A binder for this site on an ASCH domain-containing protein from Alphaproteobacteria faced a mixed chemical problem. The target's strands, loops and a stretch of helix presented small hydrophobic side chains among charged groups and exposed backbone. Covering nonpolar surface is generally favorable, but each polar group stripped of water needs a new partner.

All structures and outcomes described here were computed predictions, and none was tested experimentally.

Target sequence: MVAYSFTPRFEVPILEGRKTRTIRAIGRRRHARPGEELQLYVGMQTSACRLLARRSCSSVVPVRLVFGTAGLAELFEVDGAPIAPAAMEAFARADGFEDTGDMARFWFATHAKRGTAVVDFAGLMVSWA

Starting minibinder, 93 residues: MDKEYEELKKKLIKKLEEAKETFKKEYKDYKNPKFKAYVEYRLKKLLKVVKKDVDSLEYLKLIEEDVEHALKILEELLRRMKLKDEKEKEEKR

Modelled complex:
Amino acid sequence: MVAYSFTPRFEVPILEGRKTRTIRAIGRRRHARPGEELQLYVGMQTSACRLLARRSCSSVVPVRLVFGTAGLAELFEVDGAPIAPAAMEAFARADGFEDTGDMARFWFATHAKRGTAVVDFAGLMVSWA
Amino acid sequence: MDKEYEELKKKLIKKLEEAKETFKKEYKDYKNPKFKAYVEYRLKKLLKVVKKDVDSLEYLKLIEEDVEHALKILEELLRRMKLKDEKEKEEKR
């Protein structure tokens, strides 16, 4: 089984079943595999840590996200293929965001230094629905 | 500064319009409607962003970097899709 930590903003989307995956960098800790139990926490490694849910991992695929300076979602590439523009809003909502603009602001806030024109992120999409 | 701003804005609009024409020529024989729709959508959105009045030359220069990166991605995706289509044609022989 593998544990993933979330900021509090994602608690309600996870519990409502709206957020069905997480997008993570490839790092030192291993990611889940299909069929593995996922433990979804808020505030892991804090005194306010609590388990939100246990889910079964359905897939793990490479993902690329590109956002531009104007908060513009430029490319969502899943498993080597860009998703259609018409599907981008639904993609953002399935990751627990209000829309692509909300997602872009979050990704710039967490992955960009001041003066960065573009966030071009590559990682893994770990899904449980 | 106003002169440099207007010159950069014109340059970016021209660059994006030229990219639209280049893409049309490349797509004359290309049969991937999902990818074509993606490219047309991206170029339309980038033009809309560039045509807006922005607060400063510095911000417009960030838009320039965004546009250049986006065009690089589109060129990369086009090459990848063409290679895939060529492999599919060879497999059907």

The binder met the target through helices 2 and 3. Each variant was compared with its parent, the best design up to that point, and its edits were carried forward only if it improved on that parent. Residues belong to the binder unless identified as the target's.

In D66Q/I73L, the original D66 had touched target G68 and V118 and hydrogen-bonded to the target T69 backbone, close to the like charge of target E74. I73 had rested on target V66. Relative to the parent, the edits seemed to leave predicted complex formation about unchanged. Q66 hydrogen-bonded to target E74 and the backbone of target T69 and A70, while L73 also reached target L75. The added bonds may only have repaid the cost of displacing water.

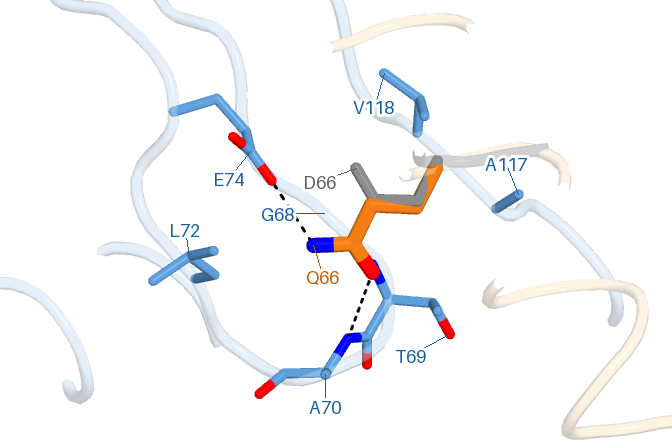
D66Q near target G68, T69, A70 and E74, with the old side chain gray, the new one orange and target residues blue. Dashes in these pictures mark polar contacts in a single prediction; a bond that most other predictions lack is treated as absent in the text.

L62F/I73L replaced a leucine lying against target T69 and A117, along with the isoleucine on target V66. The variant was predicted to bind far less strongly. No reliable arrangement of the complex emerged. Since I73L had been tolerated alongside D66Q, the bulky phenylalanine was the likelier cause.

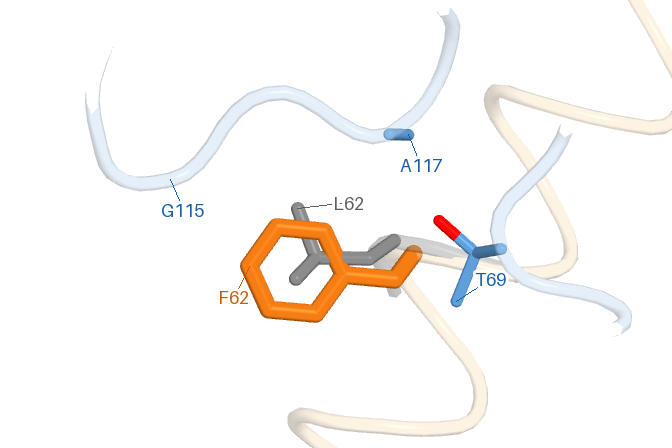
L62F beside target T69, G115 and A117.

L62K/L71F changed the same leucine and L71, which had no stable target contact. In summary, it was a predicted setback. K62 touched target T69 and G115 but left target A117, suggesting that a charged side chain suited this small nonpolar patch poorly, although L71F could have contributed.

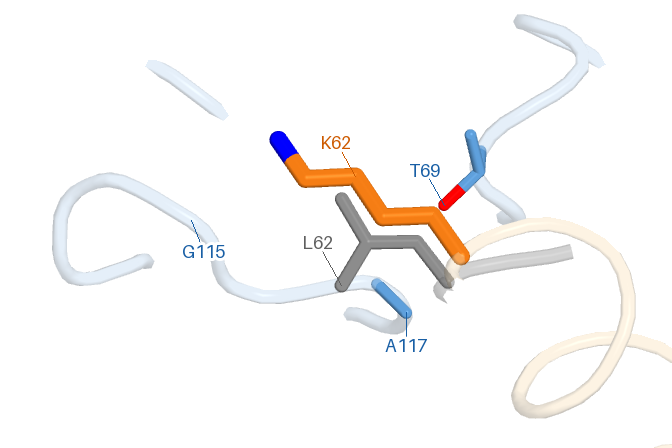
L62K beside target T69, G115 and A117.

Y59F/L62A altered two residues that had both leaned on target T69, with L62 also covering target A117. The modelled grip was far looser than before. The binder could not be placed with confidence. Alanine may have been too short to replace leucine, but the loss of the tyrosine hydroxyl was not tested separately.

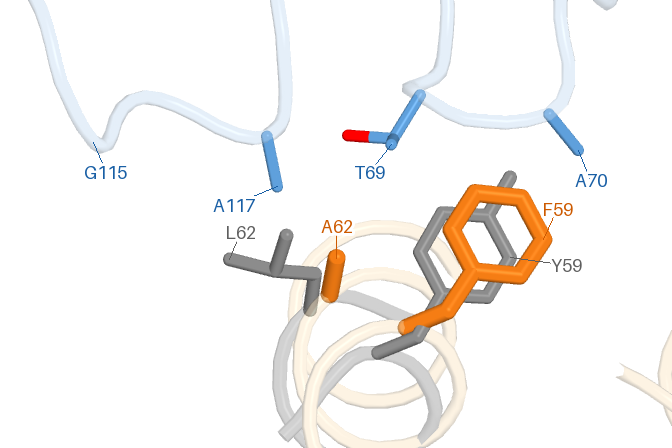
Y59F/L62A with target T69, A70, G115 and A117.

In R42K/R80T, the old R42 had contacted target E74 and bonded to its backbone. R80, though near target R64, had formed a salt bridge with target E77 and a hydrogen bond to the target G80 backbone. Under these edits, predicted affinity went down sharply. K42 retained its hold on target E74 and added a bond to the target A73 backbone, whereas T80 made no lasting contact. Losing the long reach of R80 was therefore the more plausible explanation.

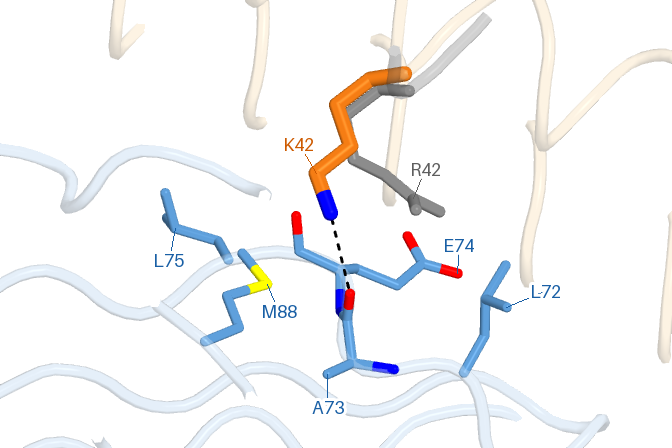
R42K with target L72, A73, E74 and L75.

Y38I/V49Q replaced a tyrosine that had touched target L75 and P85 and bonded to the target E74 backbone, and a valine that had grazed target A70 and L72. Relative to the parent, the pair was predicted to favor complex formation, and it became the new parent. I38 settled on target P82 and P85, while Q49 reached target L72 and hydrogen-bonded to the target T69 backbone. K34 also engaged target P82. Either a better fit against the prolines or the longer polar side chain at 49 could have helped.

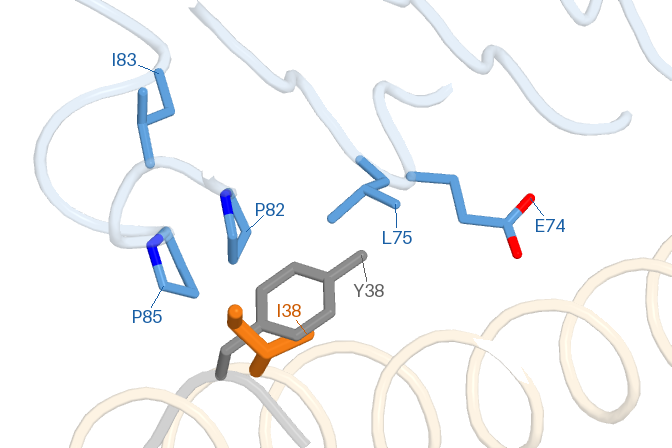
Y38I with target E74, L75, P82 and P85.

In K34L/V67I, the lysine had lain on target P82 and bonded to its backbone, while V67 had lacked a regular target partner. The variant was expected to bind more strongly, and both edits were kept. L34 contacted target A84, and I67 stayed off the interface. The gain might have come from nonpolar contact at 34 or from packing within the binder at 67.

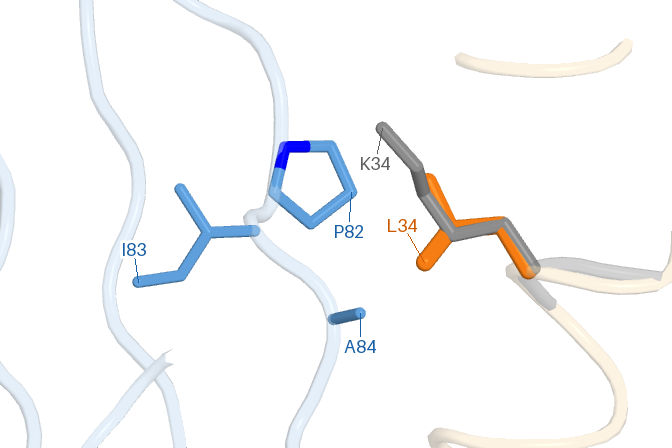
K34L beside target P82, I83 and A84.

A37E/Q49L changed an alanine that had brushed target P85 and the glutamine that had engaged target T69 and L72. The computed result amounted to a neutral change. E37 rested on target P85, L49 on target T69, and K45 on target L72. New packing possibly offset the lost hydrogen bond.

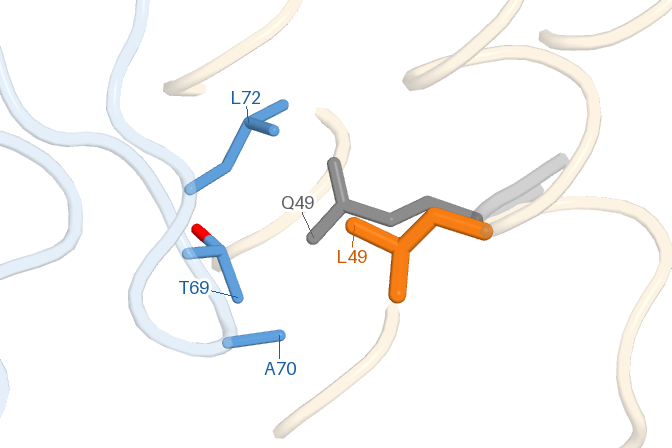
Q49L with target T69, A70 and L72.

D66S/I73M replaced the aspartate seated on target G68, T69 and V118, and the isoleucine on target V66. The predicted grip was looser than before. S66 hydrogen-bonded to target T69 and E74 but gave up the aspartate's packing, while M73 touched target V66 and L75. Relieving charge repulsion apparently did not make up for a smaller side chain, though methionine may have shared the blame.

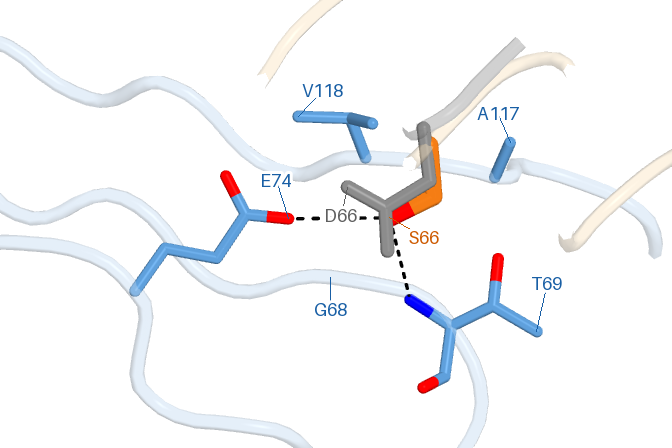
D66S with target G68, T69, E74 and V118.

L62Y/D66Q/I73G edited three helix 3 residues that together had covered target V66, G68, T69, A117 and V118. Computed affinity fell steeply. The binder shifted, and none of the new residues held a steady contact. A large ring at 62 and a helix-weakening glycine at 73 were both plausible causes.

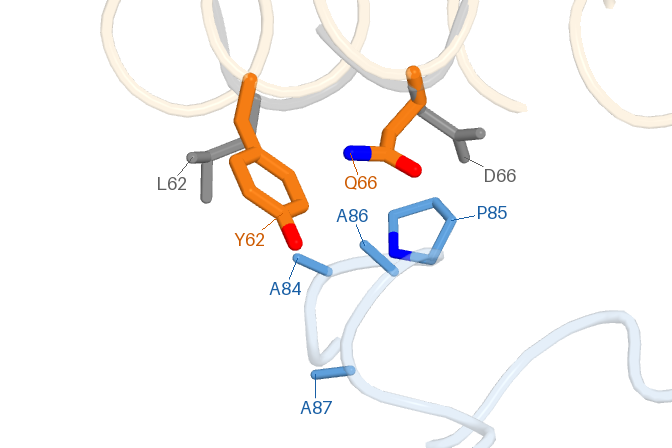
L62Y/D66Q, with the old binder laid onto the new pose and target A84, P85, A86 and A87 drawn.

In Y30S/R42L/L47A, only R42 had consistently touched the target, packing against target E74 and forming a salt bridge with it. Relative to the parent, the edits seemed to favor modelled complex formation, and all three were carried forward. L42 still lay against target E74, I38 gained target L75, and K45 and L46 gained target L72. Helix 2 may have seated better on these leucines, although no single edit could be credited.

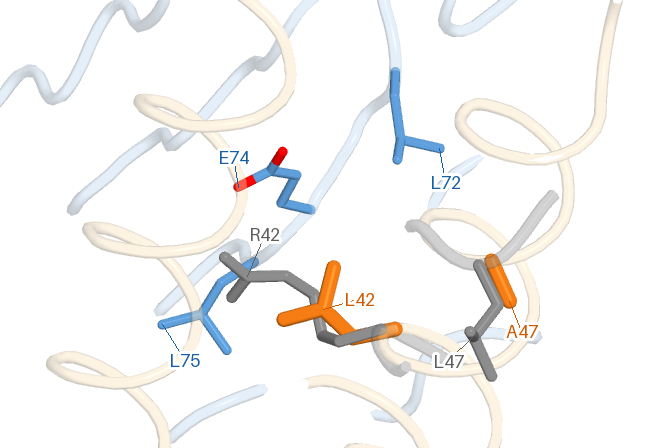
R42L/L47A with target L72, E74 and L75.

In Y41H/L42F/E65L, the tyrosine had covered target P85 and M88 and bonded to the target A73 backbone. L42 had touched target E74, and E65 target A117. The variant was predicted to bind much less strongly. H41 kept only target P85, F42 spread over target A73, E74 and L75, and L65 remained on target A117. I38 lost target L75, and Q49 lost its bonds to target T69. The smaller ring at 41 or crowding at 42 could have unsettled the helix.

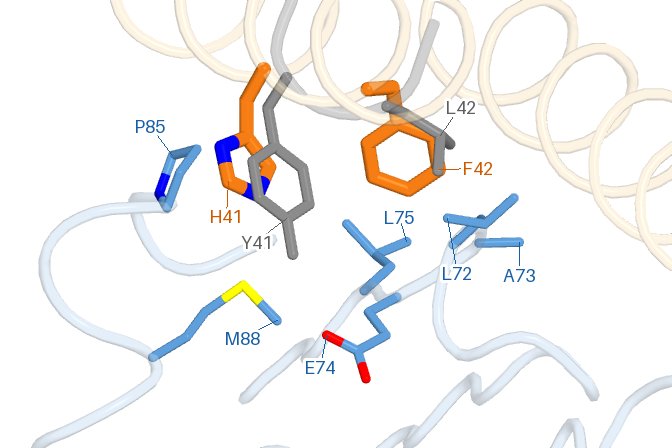
Y41H/L42F with target A73, E74, L75, P85 and M88.

A37F/I63V changed the alanine at the fringe of target P85 and an isoleucine on target T69. Overall, the prediction was neutral. F37 still only skimmed the proline and V63 preserved its contact, suggesting some freedom in size at both positions.

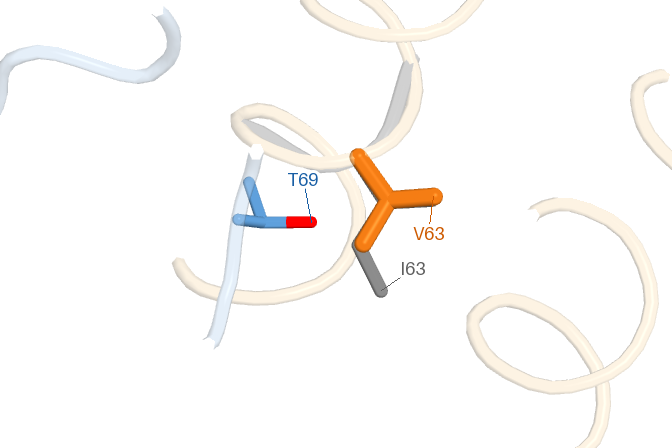
I63V beside target T69.

L34V/I38V/Y41K altered the residues that had jointly covered target L75, P82, A84, P85 and M88. The modelled grip loosened. V34 added target I83, but V38 and K41 each retained only target P85, and the bond to the target A73 backbone disappeared. Reduced nonpolar coverage was a likely reason, consistent with the earlier replacement of Y41.

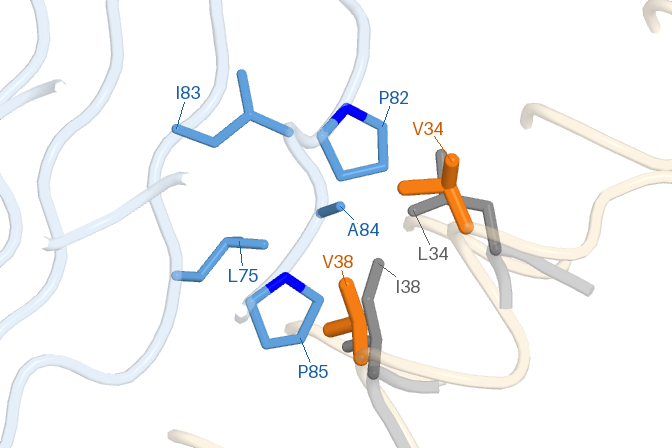
L34V/I38V with target L75, P82, I83, A84 and P85.

In L34K/Q49M, the leucine had touched target P82 and A84, and the glutamine had hydrogen-bonded to target T69. Predicted affinity held roughly steady. K34 recovered its bond to the target P82 backbone, and M49 lay on target T69 and L72. Polar and nonpolar contacts seemed exchangeable here, a caution against crediting the earlier gain to K34L alone.

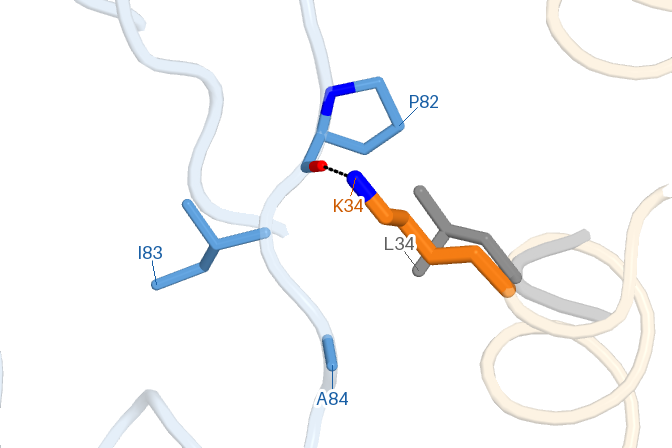
L34K beside target P82, I83 and A84.

I38P/E65Q/D66G replaced residues that had contacted, respectively, target L75, P82 and P85; target A117; and target G68, T69 and V118. Relative to the parent, the edits were predicted to disfavor complex formation. P38 lost target L75, while Q65 and G66 made only glancing contacts. Proline and glycine both tend to destabilize helices, which may have compounded the lost packing.

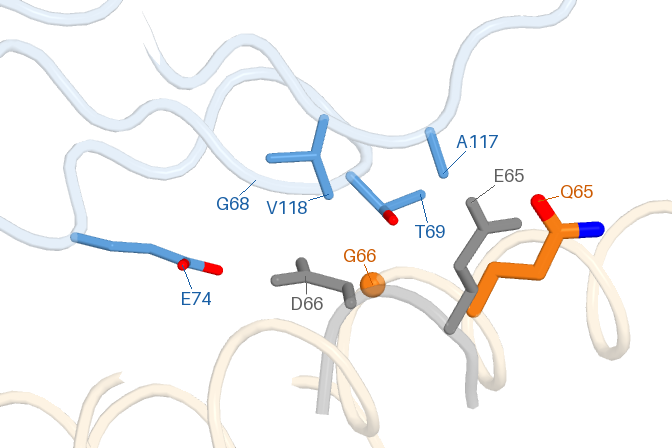
E65Q/D66G with target G68, T69, A117 and V118.

K45G/I63V shortened side chains that had rested on target L72 and T69, respectively. The variant was expected to bind about as strongly. G45 scarcely reached the leucine, V63 kept its contact, K52 met target A70, and E76 formed a salt bridge with target R64. Small gains and losses perhaps cancelled.

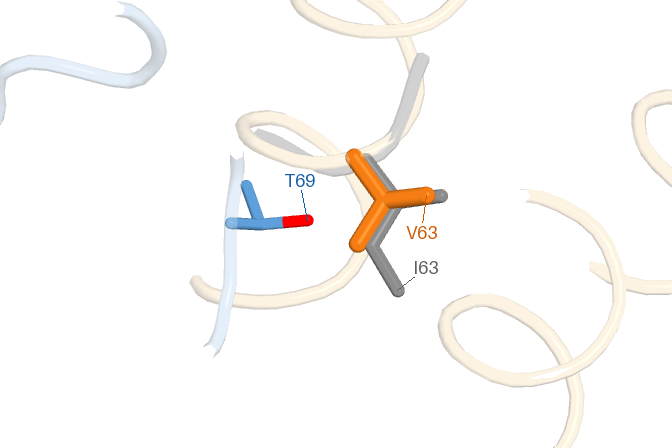
I63V with target T69.

In I38S/K45E/D66N, the old residues had touched, in turn, target L75, P82 and P85; target L72; and target G68, T69 and V118. The predicted grip was neither clearly tighter nor looser. S38 made only faint contacts, and E45 stayed on target L72. N66 packed against target G68 and V118 and hydrogen-bonded to target T69 and E74. Removing a like charge while preserving size might have offset the loss at 38, or that position may have been less demanding than its contacts implied.

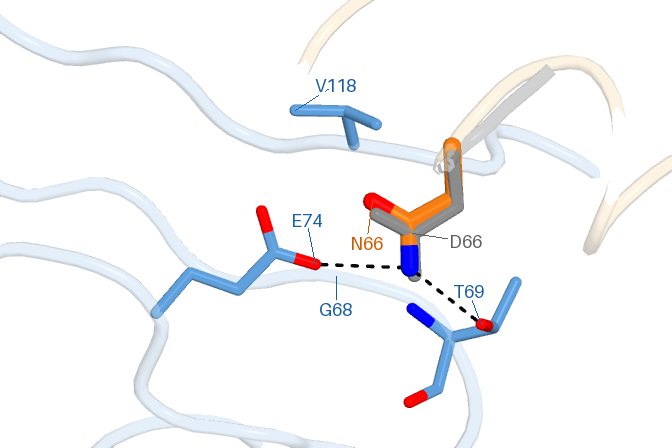
D66N with target G68, T69, E74 and V118.

The best design overall was the parent established by Y30S/R42L/L47A, which also carried Y38I/V49Q and K34L/V67I. It was predicted to bind far better than the starting design, through a confidently modelled interface.

Final sequence: MDKEYEELKKKLIKKLEEAKETFKKEYKDSKNPLFKAIVEYLLKKLAKQVKKDVDSLEYLKLIEEDIEHALKILEELLRRMKLKDEKEKEEKR

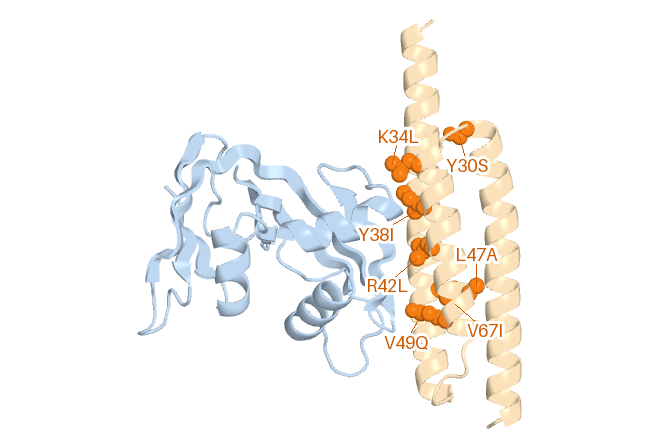
The final complex, with the target pale blue, the binder pale orange and side chains that differ from the start as orange spheres.

The predictions favored a largely nonpolar face on helix 2, although every variant combined edits, so preferences at single positions remained inferences. L34 and I38 covered target L75, P82, A84 and P85, L42 lay against target E74, and L46 met target L72. Y41 supplied both a ring for target P85 and M88 and a hydrogen bond to the target A73 backbone. Position 49 accepted glutamine, leucine or methionine near target T69, and positions 34, 37, 38, 45 and 63 each tolerated some change.

On helix 3, the predictions favored leucine at 62 against target A117, aspartate or an amide at 66 beside target T69, and an aliphatic residue at 73 on target V66. Arginine at 80 paired with target E77, while H69, never edited, bonded to target D120. The combinations to avoid were those that replaced Y41 or R80, put an aromatic, charged or tiny residue at 62, shrank 66 to serine or glycine, or placed proline at 38 or glycine at 73.